How does an antibody grip a mostly helical surface where acidic and basic side chains crowd around small nonpolar patches? It must cover those patches without leaving a buried charge unpaired. That is the problem posed by this site on an EthD domain-containing protein from Pseudomonadota.

Target: MITMIVFVTRKTDLSYDEFSDYWLNRHAPLVKSVPEFMRHVRKYVQHHRAPGGEAVAPFGDSPDYDGVGEIWFDSREAMKAAFEEPRYLEVIRPDEKKFFDASRCLSFIGDEHIMTDTLIPTSS

Starting antibody Fv: VH: EVKLHQSGAELVNPGASVKISCKAPGYIFTDGPMEWVKQRPGHGLEWIGEIAPRNGKANYNEKFKDKATFTADTSSNTAYMQLSSLTSDDSAVYYCAKFFFQYWGQGTTVTVSS VL: DIELTQSPSSMYASLGERVTITCKASQDDDGPVNWFQQKPGKSPKTLIYHTNTLADGVPSRFSGSGSGQDYSLIISSLEFEDMGIYYCLQQGIKPLTFGGGTKLELK

Here is the predicted structure of the unmutated complex.
């Protein structure tokens, strides 16, 4: 199982709030409505800026991207098949252009290693 | 099967308000907007607008911005449309729809008496 | 606003005939187009969404196609149960707009 991780940068003519709203409330539901694509997907997660989402020590400055998308697939072959689906190209990909600046998005393929699989309790 | 359930028919006086409910299954309710549509006899279908239950953001057709108000309650998986200052032109069947209009409510008939 | 012009506004057809209903947008529309059937006293029933995807439980005699300004709903072999009013909807540009409808009657 692999994870495609995308660091998403918004179109320059959108505010962050416009981008976040479109991605969450229009784009994600559209993706989920395309079964030819979704049959390849095991999990889909979007990370939007938390309140006060500026860069926080210890890890440096604010990022150049606006969010992080994660999609899990069984294999690189499943991922390739998903993005080659005719319905992805016809329905989902045109919608990406409405809120992404694809030239400024970064991605990589992750091999997930879970260090804890339950929430670590807070002190009581 | 996915079912959207709307509140029952309303008979109301001119100038009053009415609030129509639309309940969806929880796994669908937060996925994308709830759409609202008006149908008058002989006038086809008109999009009133939509509300995104995840964050309460609404988008209104300009024709209805002063007529309709949307709210959504994620704890009950129910969206609401309030119609205000009712006139005879507001007598219609009102539908909710979800998932890119793949699922429709059964309709709510509003009749504004003269 | 995008205007959707449906053609024809009404038609008669015989059982087994191929029926084509068209929906023309007033400008290029990259958004999906849906097709609905409505019977008297009933809510609309979705036949086609995302321009050419059959909705669950809809017979394979229905198909959709199109892009840009020109969209079509095709019934390959008309059946008695297909009588009703058909609507298109564009979702590419807000406000969302419906076609004027096509009343399909059996001869």
């Amino acid at each position: 199982m692999i994870t495609m991780i995308v660091f998403v940068t918004r179109k320059t003519d959108l505010s962050y709030d416009e981008f976040s709203d479109y991605w969450l409330n229009r784009h994600a539901p559209l993706v989920k409505s395309v079964p030819e694509f979704m049959r390849h997907v095991r999990k889909y997660v979007q990370h939007h800026r938390a309140p006060g989402g500026e860069a926080v020590a210890p890890f440096g400055d604010s990022p150049d991207y606006d969010g992080v998308g994660e999609i899990w697939f069984d294999s690189r072959e499943a991922m390739k098949a998903a993005f080659e689906e005719p319905r992805y190209l016809e329905v989902i990909r045109p919608d990406e252009k409405k809120f992404f600046d694809a030239s400024r998005c970064l991605s990589f393929i992750g091999d997930e290693h879970i260090m804890t699989d339950t929430l670590i309790p807070t002190s009581s | 099967e996915v079912k959207l359930h709307q509140s029952g028919a309303e008979l109301v006086n001119p100038g009053a308000s009415v609030k129509i409910s639309c309940k969806a299954p929880g796994y669908i309710f937060t996925d994308g907007p709830m759409e609202w549509v008006k149908q008058r006899p002989g006038h086809g279908l008109e999009w009133i607008g939509e509300i995104a239950p995840r964050n309460g953001k609404a988008n209104y057709n300009e024709k209805f911005k002063d007529k309709a108000t949307f709210t959504a309650d994620t704890s009950s998986n129910t969206a609401y449309m309030q119609l205000s200052s009712l006139t005879s032109d507001d007598s219609a069947v009102y539908y909710c729809a979800k998932f890119f209009f793949q699922y429709w409510g059964q309709g709510t008939t509003v009749t504004v008496s003269s | 606003d995008i205007e959707l012009t449906q053609s024809p506004s009404s038609m008669y057809a015989s059982l087994g005939e191929r029926v084509t209903i068209t929906c023309k947008a007033s400008q290029d529309d990259d958004g999906p187009v849906n097709w609905f059937q409505q019977k008297p006293g009933k809510s609309p029933k979705t036949l086609i969404y995302h321009t050419n995807t059959l909705a669950d439980g809809v017979p394979s005699r229905f198909s959709g196609s199109g892009s840009g300004q020109d969209y079509s709903l095709i019934i390959s072999s008309l059946e008695f149960e297909d009588m009703g009013i058909y609507y298109c909807l564009q979702q590419g540009i807000k406000p969302l707009t419906f076609g004027g409808g096509t009343k399909l009657e059996l001869k």

All structures and outcomes here are model predictions, untested by experiment. Numbering runs sequentially along each chain, and residues without a heavy-chain or light-chain label belong to the target. Each candidate modifies the running best, initially the starting design, and its swaps carry forward only where stated.

Q: What follows from swapping heavy-chain Pro33 to Lys, Arg54 to Val and Phe100 to Gln?

A: The candidate ranks worse. Neither it nor the starting design docks reliably, so contacts cannot explain why.

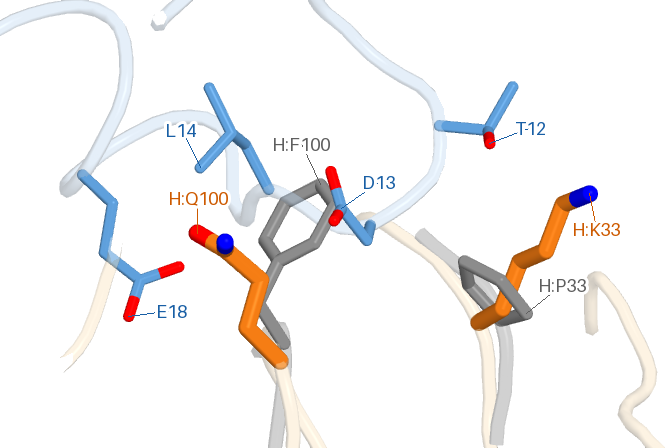
Heavy-chain Phe100 to Gln and Pro33 to Lys, old binder overlaid on the new pose, with old side chains gray, new ones orange and target Thr12, Asp13, Leu14 and Glu18 blue. Dashes in these pictures mark polar contacts in a single prediction; the text follows the consensus of the predictions, so the two can differ.

Q: How about heavy-chain Ala52 to Gln and Lys57 to Arg?

A: This pair is inferior by the score. Both swaps add bulk without changing charge, but the binder's placement remains too uncertain to interpret.

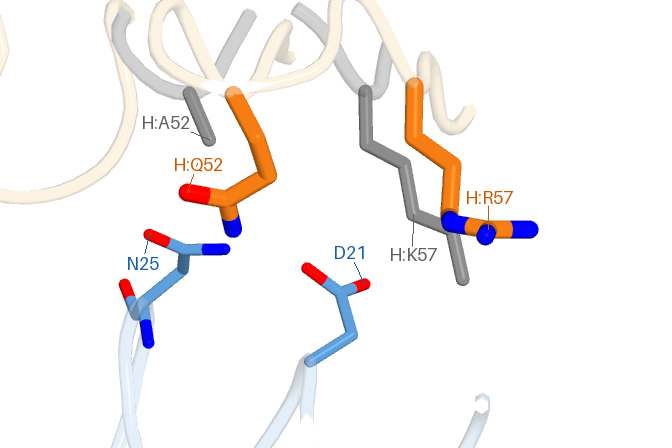
Heavy-chain Lys57 to Arg and Ala52 to Gln, with Asp21 and Asn25.

Q: And heavy-chain Glu35 to Ile and Asn55 to Lys, with light-chain His50 to Arg?

A: Binding is less likely, by the model. The binder grows more positive and still finds no dependable orientation.

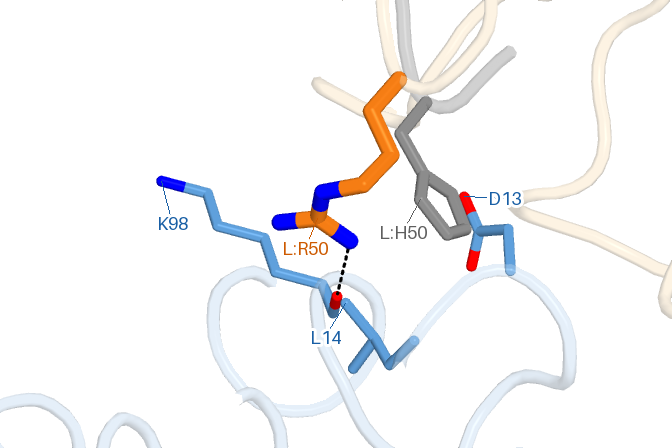
Light-chain His50 to Arg, old binder overlaid on the new pose, with Asp13, Leu14 and Lys98.

Q: What do heavy-chain Phe100 to Leu and light-chain Asp30 to Gly do?

A: The candidate ranks far better and becomes the running best. A well-defined complex appears, with the leucine against Arg26, Pro29 and Leu30 and the glycine grazing Lys98. Leucine may fit this patch better than a broad ring, while glycine may relax its loop; neither swap is tested alone.

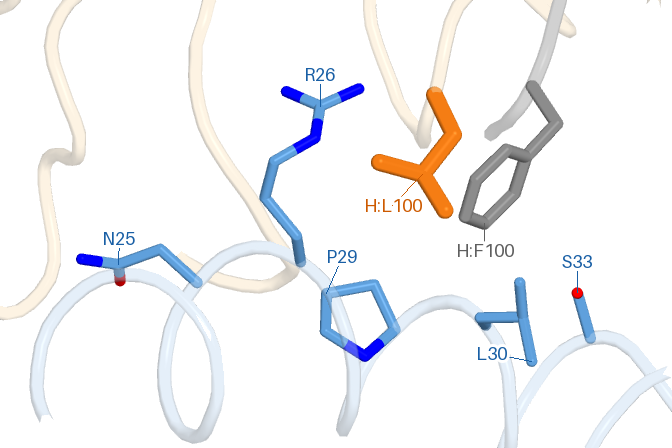
Heavy-chain Phe100 to Leu, with Asn25, Arg26, Pro29, Leu30 and Ser33.

Q: What about heavy-chain Pro33 to Ala, with light-chain Gln91 to Trp and Leu96 to Val?

A: These swaps are expected to enhance affinity, and all carry forward. Where glutamine hydrogen-bonds to Arg26, tryptophan offers both a backbone hydrogen bond and packing. The alanine eases away from Asn25, the valine stays marginal, and light-chain Tyr49 engages Ser33. The added aromatic packing plausibly outweighs lost heavy-chain contacts with Asp21, Leu24 and Asn25.

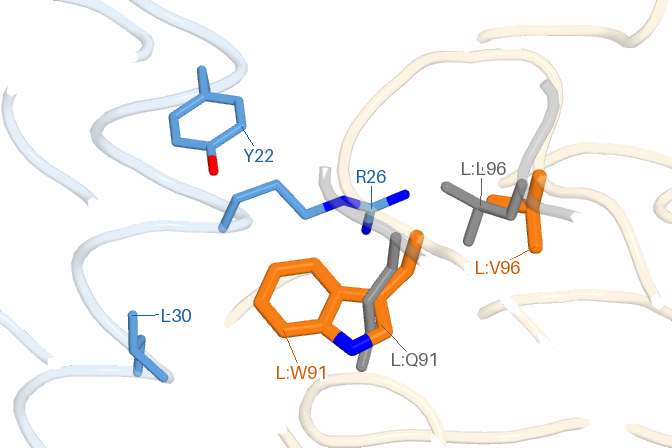
Light-chain Gln91 to Trp and Leu96 to Val, with Tyr22, Arg26 and Leu30.

Q: How does heavy-chain Ala52 to Gly fare alongside light-chain Gly31 to Ser and Gly92 to Asp?

A: It ranks worse. The serine loses glycine's backbone hydrogen bond to Lys98. The aspartate forms a salt bridge with that lysine but also approaches Asp95, where repulsion may cancel the benefit.

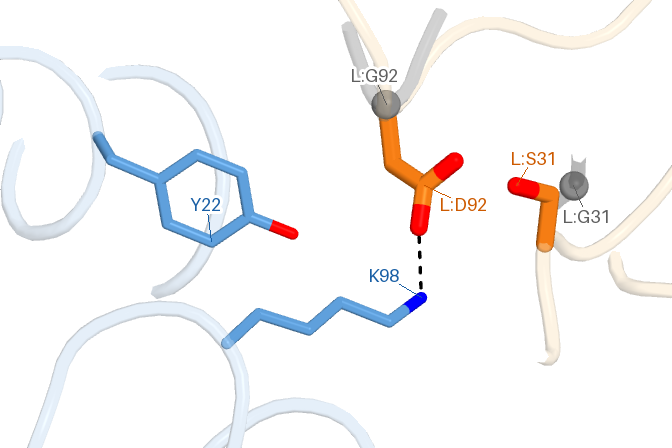
Light-chain Gly92 to Asp and Gly31 to Ser, with Tyr22 and Lys98.

Q: What if light-chain Gly92 to Asp comes with light-chain Pro95 to Ser?

A: The ranking is essentially unchanged, so the running best stays. Here the aspartate makes a backbone hydrogen bond to Arg26, which the serine just reaches. Heavy-chain Lys57 gains a salt bridge to Asp21 while heavy-chain Glu35 loses its bridge to Arg26, perhaps an even trade.

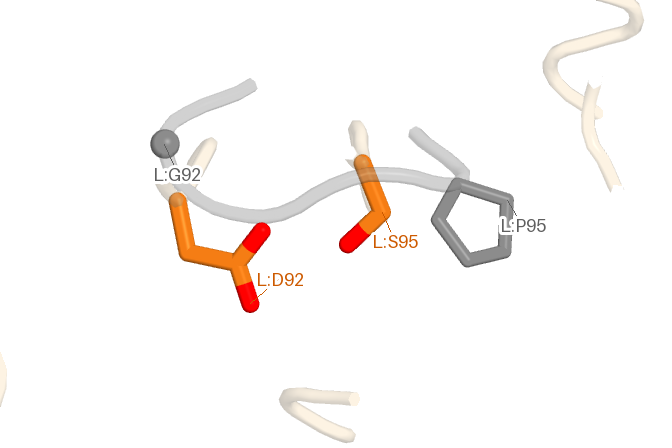
Light-chain Gly92 to Asp and Pro95 to Ser, with no target residue near enough to draw.

Q: What comes of heavy-chain Ala52 to Gly with light-chain Asp29 to Asn and Gly31 to Ser?

A: The combination is expected to reduce affinity. The asparagine drops a faint contact with Lys98, and the serine again forfeits the backbone hydrogen bond, suggesting a looser hold on that lysine.

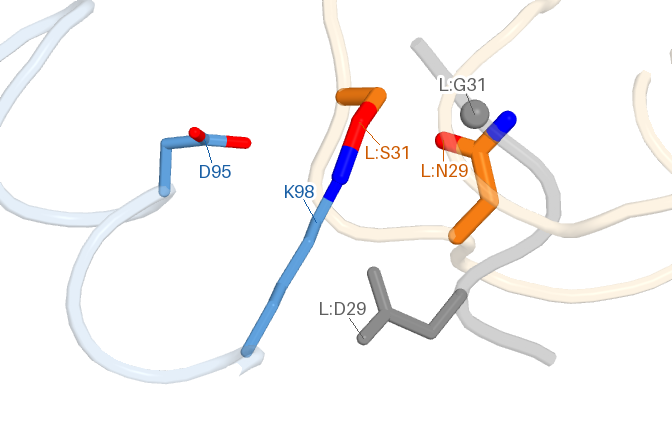
Light-chain Gly31 to Ser and Asp29 to Asn, with Asp95 and Lys98.

Q: And heavy-chain Ala33 to Ser and Asn59 to Ile, with light-chain Val96 to Asp?

A: By the score, this candidate is inferior. The aspartate gains a salt bridge to Arg26, but isoleucine replaces a hydrogen bond to Asp21 with nonpolar contact, probably a poor match for a carboxylate. Heavy-chain Phe99 also loses its packing against Lys32.

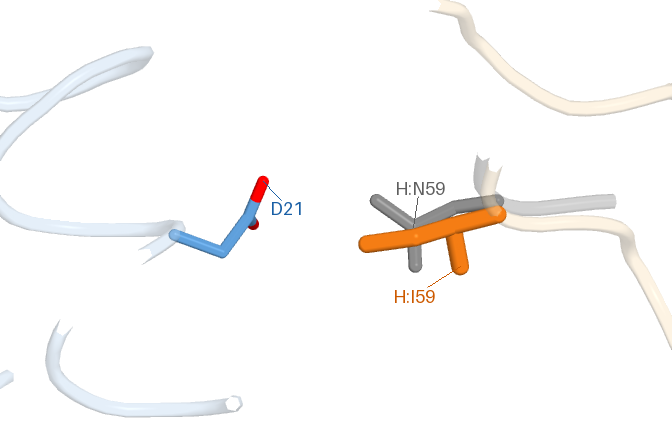
Heavy-chain Asn59 to Ile, with Asp21.

Q: What happens with light-chain Thr53 to Asp and Gly92 to Asp?

A: The candidate ranks far worse. Beforehand, the threonine hydrogen-bonds to Arg87 and the glycine brushes Tyr22; afterward, the binder cannot be placed reliably. The combined negative charge could be responsible, but no contacts confirm it.

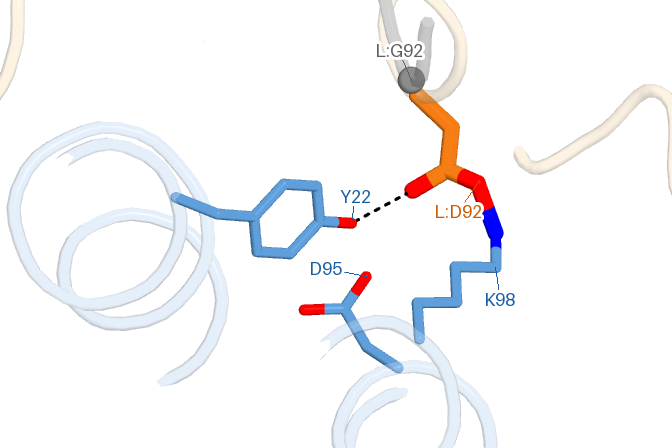
Light-chain Gly92 to Asp, with Tyr22, Asp95 and Lys98.

Q: How about heavy-chain Ala52 to Gly with light-chain Gly92 to Asp?

A: The model finds binding less likely. The aspartate bonds with Tyr22 and Lys98 but sits near Asp95, and light-chain Gly31 loses its backbone bond to Lys98. Since this aspartate also appears in a neutral candidate, the heavy-chain swap may share the blame, though its slight contact with Asn25 persists.

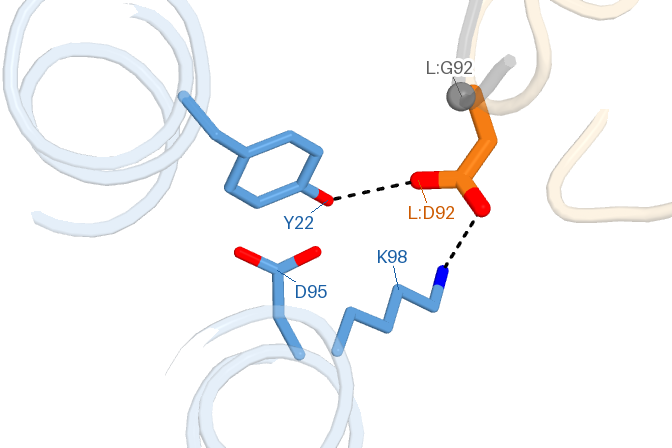
Light-chain Gly92 to Asp, shown beside Tyr22, Asp95 and Lys98.

Q: What do heavy-chain Arg54 to Ile and light-chain Gly31 to Ser bring?

A: Predicted affinity falls. The serine does hydrogen-bond to Lys98 here, replacing glycine's backbone bond. Isoleucine scarcely reaches Leu24, which the longer arginine rests against, and heavy-chain Asp31 loses packing with Lys32. Reduced coverage may be the cost.

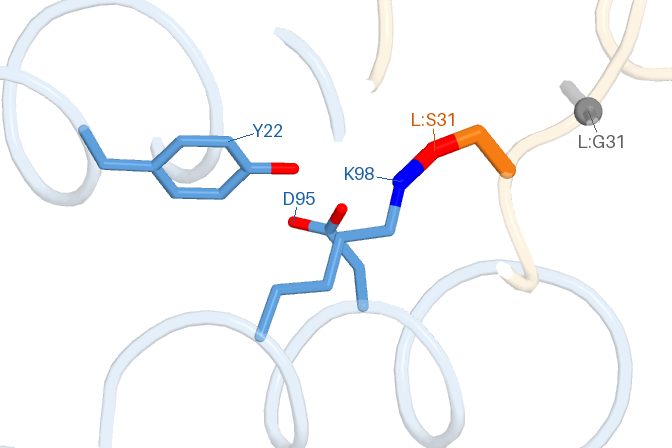
Light-chain Gly31 to Ser, old binder overlaid on the new pose, with Tyr22, Asp95 and Lys98.

Q: And light-chain Tyr49 to Lys, Asn52 to Ser and Thr53 to Ser?

A: This set ranks worse. Light-chain Ser53 preserves the hydrogen bond to Arg87, but light-chain Ser52 loses the one to Glu90. The lysine gives up the framework tyrosine's packing and hydrogen bond at Ser33, so this edge probably loosens.

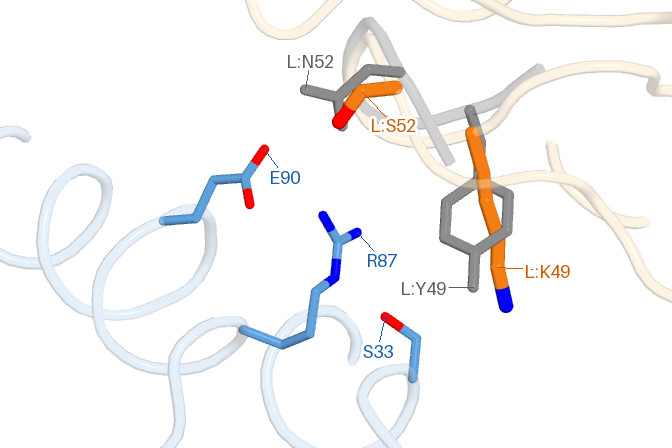
Light-chain Asn52 to Ser and Tyr49 to Lys, with Ser33, Arg87 and Glu90.

Q: What about heavy-chain Gln102 to Met, with light-chain Thr53 to Asp and Pro95 to Ser?

A: Superior by the score, this becomes the running best. The aspartate turns a hydrogen bond with Arg87 into a salt bridge, the serine adds a backbone hydrogen bond to Arg26, and methionine, like glutamine, only skims Ser33. Heavy-chain Lys57 pairs with Asp21 as heavy-chain Glu35 loses its bridge to Arg26. Both light-chain swaps appear earlier beside light-chain Asp92 without benefit, so context seems to matter.

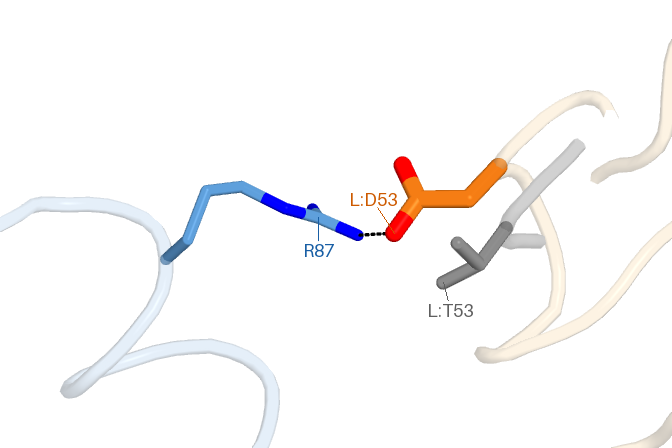
Light-chain Thr53 to Asp, with Arg87.

Q: How do heavy-chain Gly32 to Tyr and light-chain Gly31 to Asn fare?

A: They are expected to reduce affinity. Tyrosine gains contact with Pro29 and Lys32, but heavy-chain Asp31 loses its packing there. Asparagine lies against Lys98, while light-chain backbone bonds to Lys98 and Arg26 disappear. The glycines may permit a closer approach than larger residues do.

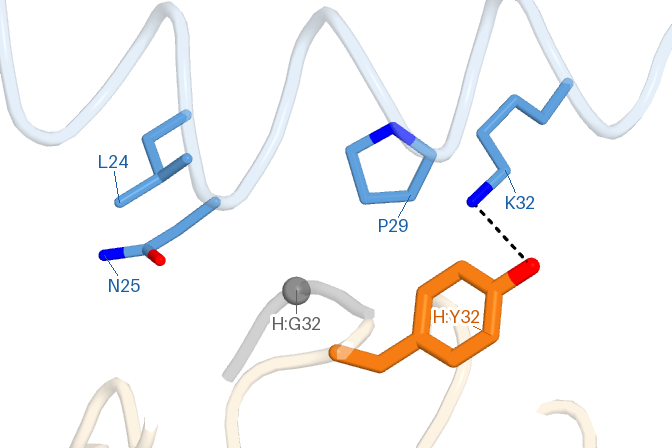
Heavy-chain Gly32 to Tyr, with Leu24, Asn25, Pro29 and Lys32.

Q: What follows from heavy-chain Glu50 to Asp and light-chain Gly92 to Tyr?

A: The candidate ranks about the same and is not kept. The shorter acid retains the salt bridge to Arg26. The tyrosine merely brushes Tyr22, and light-chain backbone bonds to Arg26 vanish, possibly offset by a restored bridge from heavy-chain Glu35.

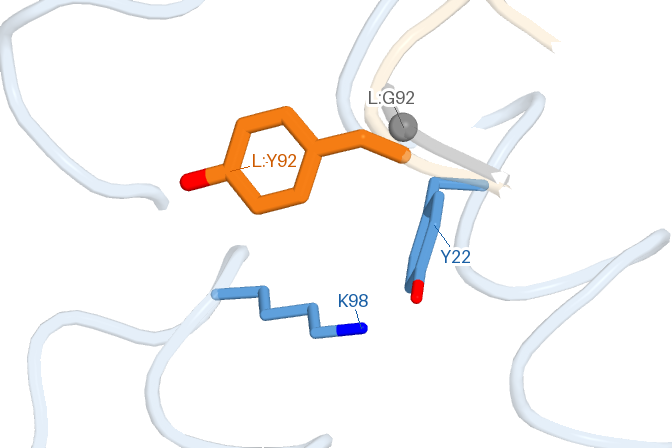
Light-chain Gly92 to Tyr, with Tyr22 and Lys98.

Q: And heavy-chain Glu35 to Thr and Asn59 to Arg, with light-chain Ile93 to Tyr?

A: Binding is far less likely, by the model. The arginine abandons the hydrogen bond to Asp21 and brings positive charge near Arg26, just as threonine removes a nearby acid, so repulsion is a plausible cause. Tyrosine keeps isoleucine's packing with Leu14 and Tyr22 but not Glu18, and heavy-chain packing at Asn25 and Lys32 is lost.

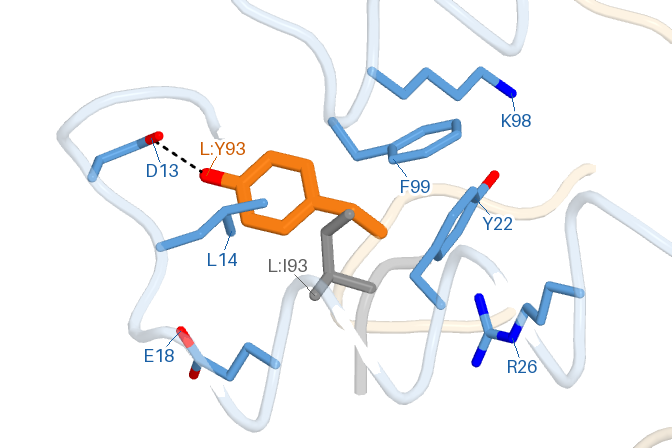
Light-chain Ile93 to Tyr, with target residues including Leu14, Glu18, Tyr22 and Arg26.

The overall best ranks far better than the start. It carries heavy-chain Pro33 to Ala, Phe100 to Leu and Gln102 to Met, plus light-chain Asp30 to Gly, Thr53 to Asp, Gln91 to Trp, Pro95 to Ser and Leu96 to Val.

Final design: VH: EVKLHQSGAELVNPGASVKISCKAPGYIFTDGAMEWVKQRPGHGLEWIGEIAPRNGKANYNEKFKDKATFTADTSSNTAYMQLSSLTSDDSAVYYCAKFLFMYWGQGTTVTVSS VL: DIELTQSPSSMYASLGERVTITCKASQDDGGPVNWFQQKPGKSPKTLIYHTNDLADGVPSRFSGSGSGQDYSLIISSLEFEDMGIYYCLQWGIKSVTFGGGTKLELK

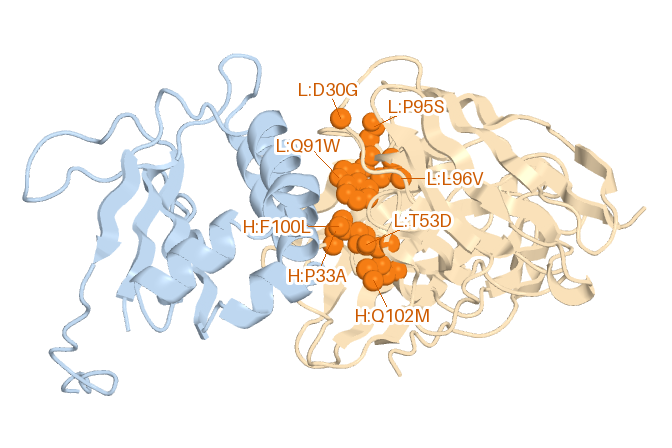
The final complex, target pale blue and binder pale orange, with side chains that differ from the start as orange spheres.

The predictions favor a nonpolar center: heavy-chain Phe99 and Leu100 over the Pro29 region, light-chain Trp91 against Tyr22, Arg26 and Leu30, and light-chain Ile93 beside Leu14. Around it they favor matched charges, with heavy-chain Glu50 at Arg26, heavy-chain Asp31 at Lys32, light-chain Asp53 at Arg87, heavy-chain Lys57 at Asp17 and Asp21, and light-chain Lys94 at Glu18. Small polar residues and glycines supply hydrogen bonds: heavy-chain Asn59 to Asp21 and, through backbone bonds, light-chain Gly31 to Lys98 and light-chain Gly92 and Ser95 to Arg26.

Because the swaps come in groups, individual warnings are tentative. Still, the predictions disfavor enlarging light-chain Gly31, replacing heavy-chain Ala52 or Asn59, and placing an acid beside Asp95 or another base beside Arg26.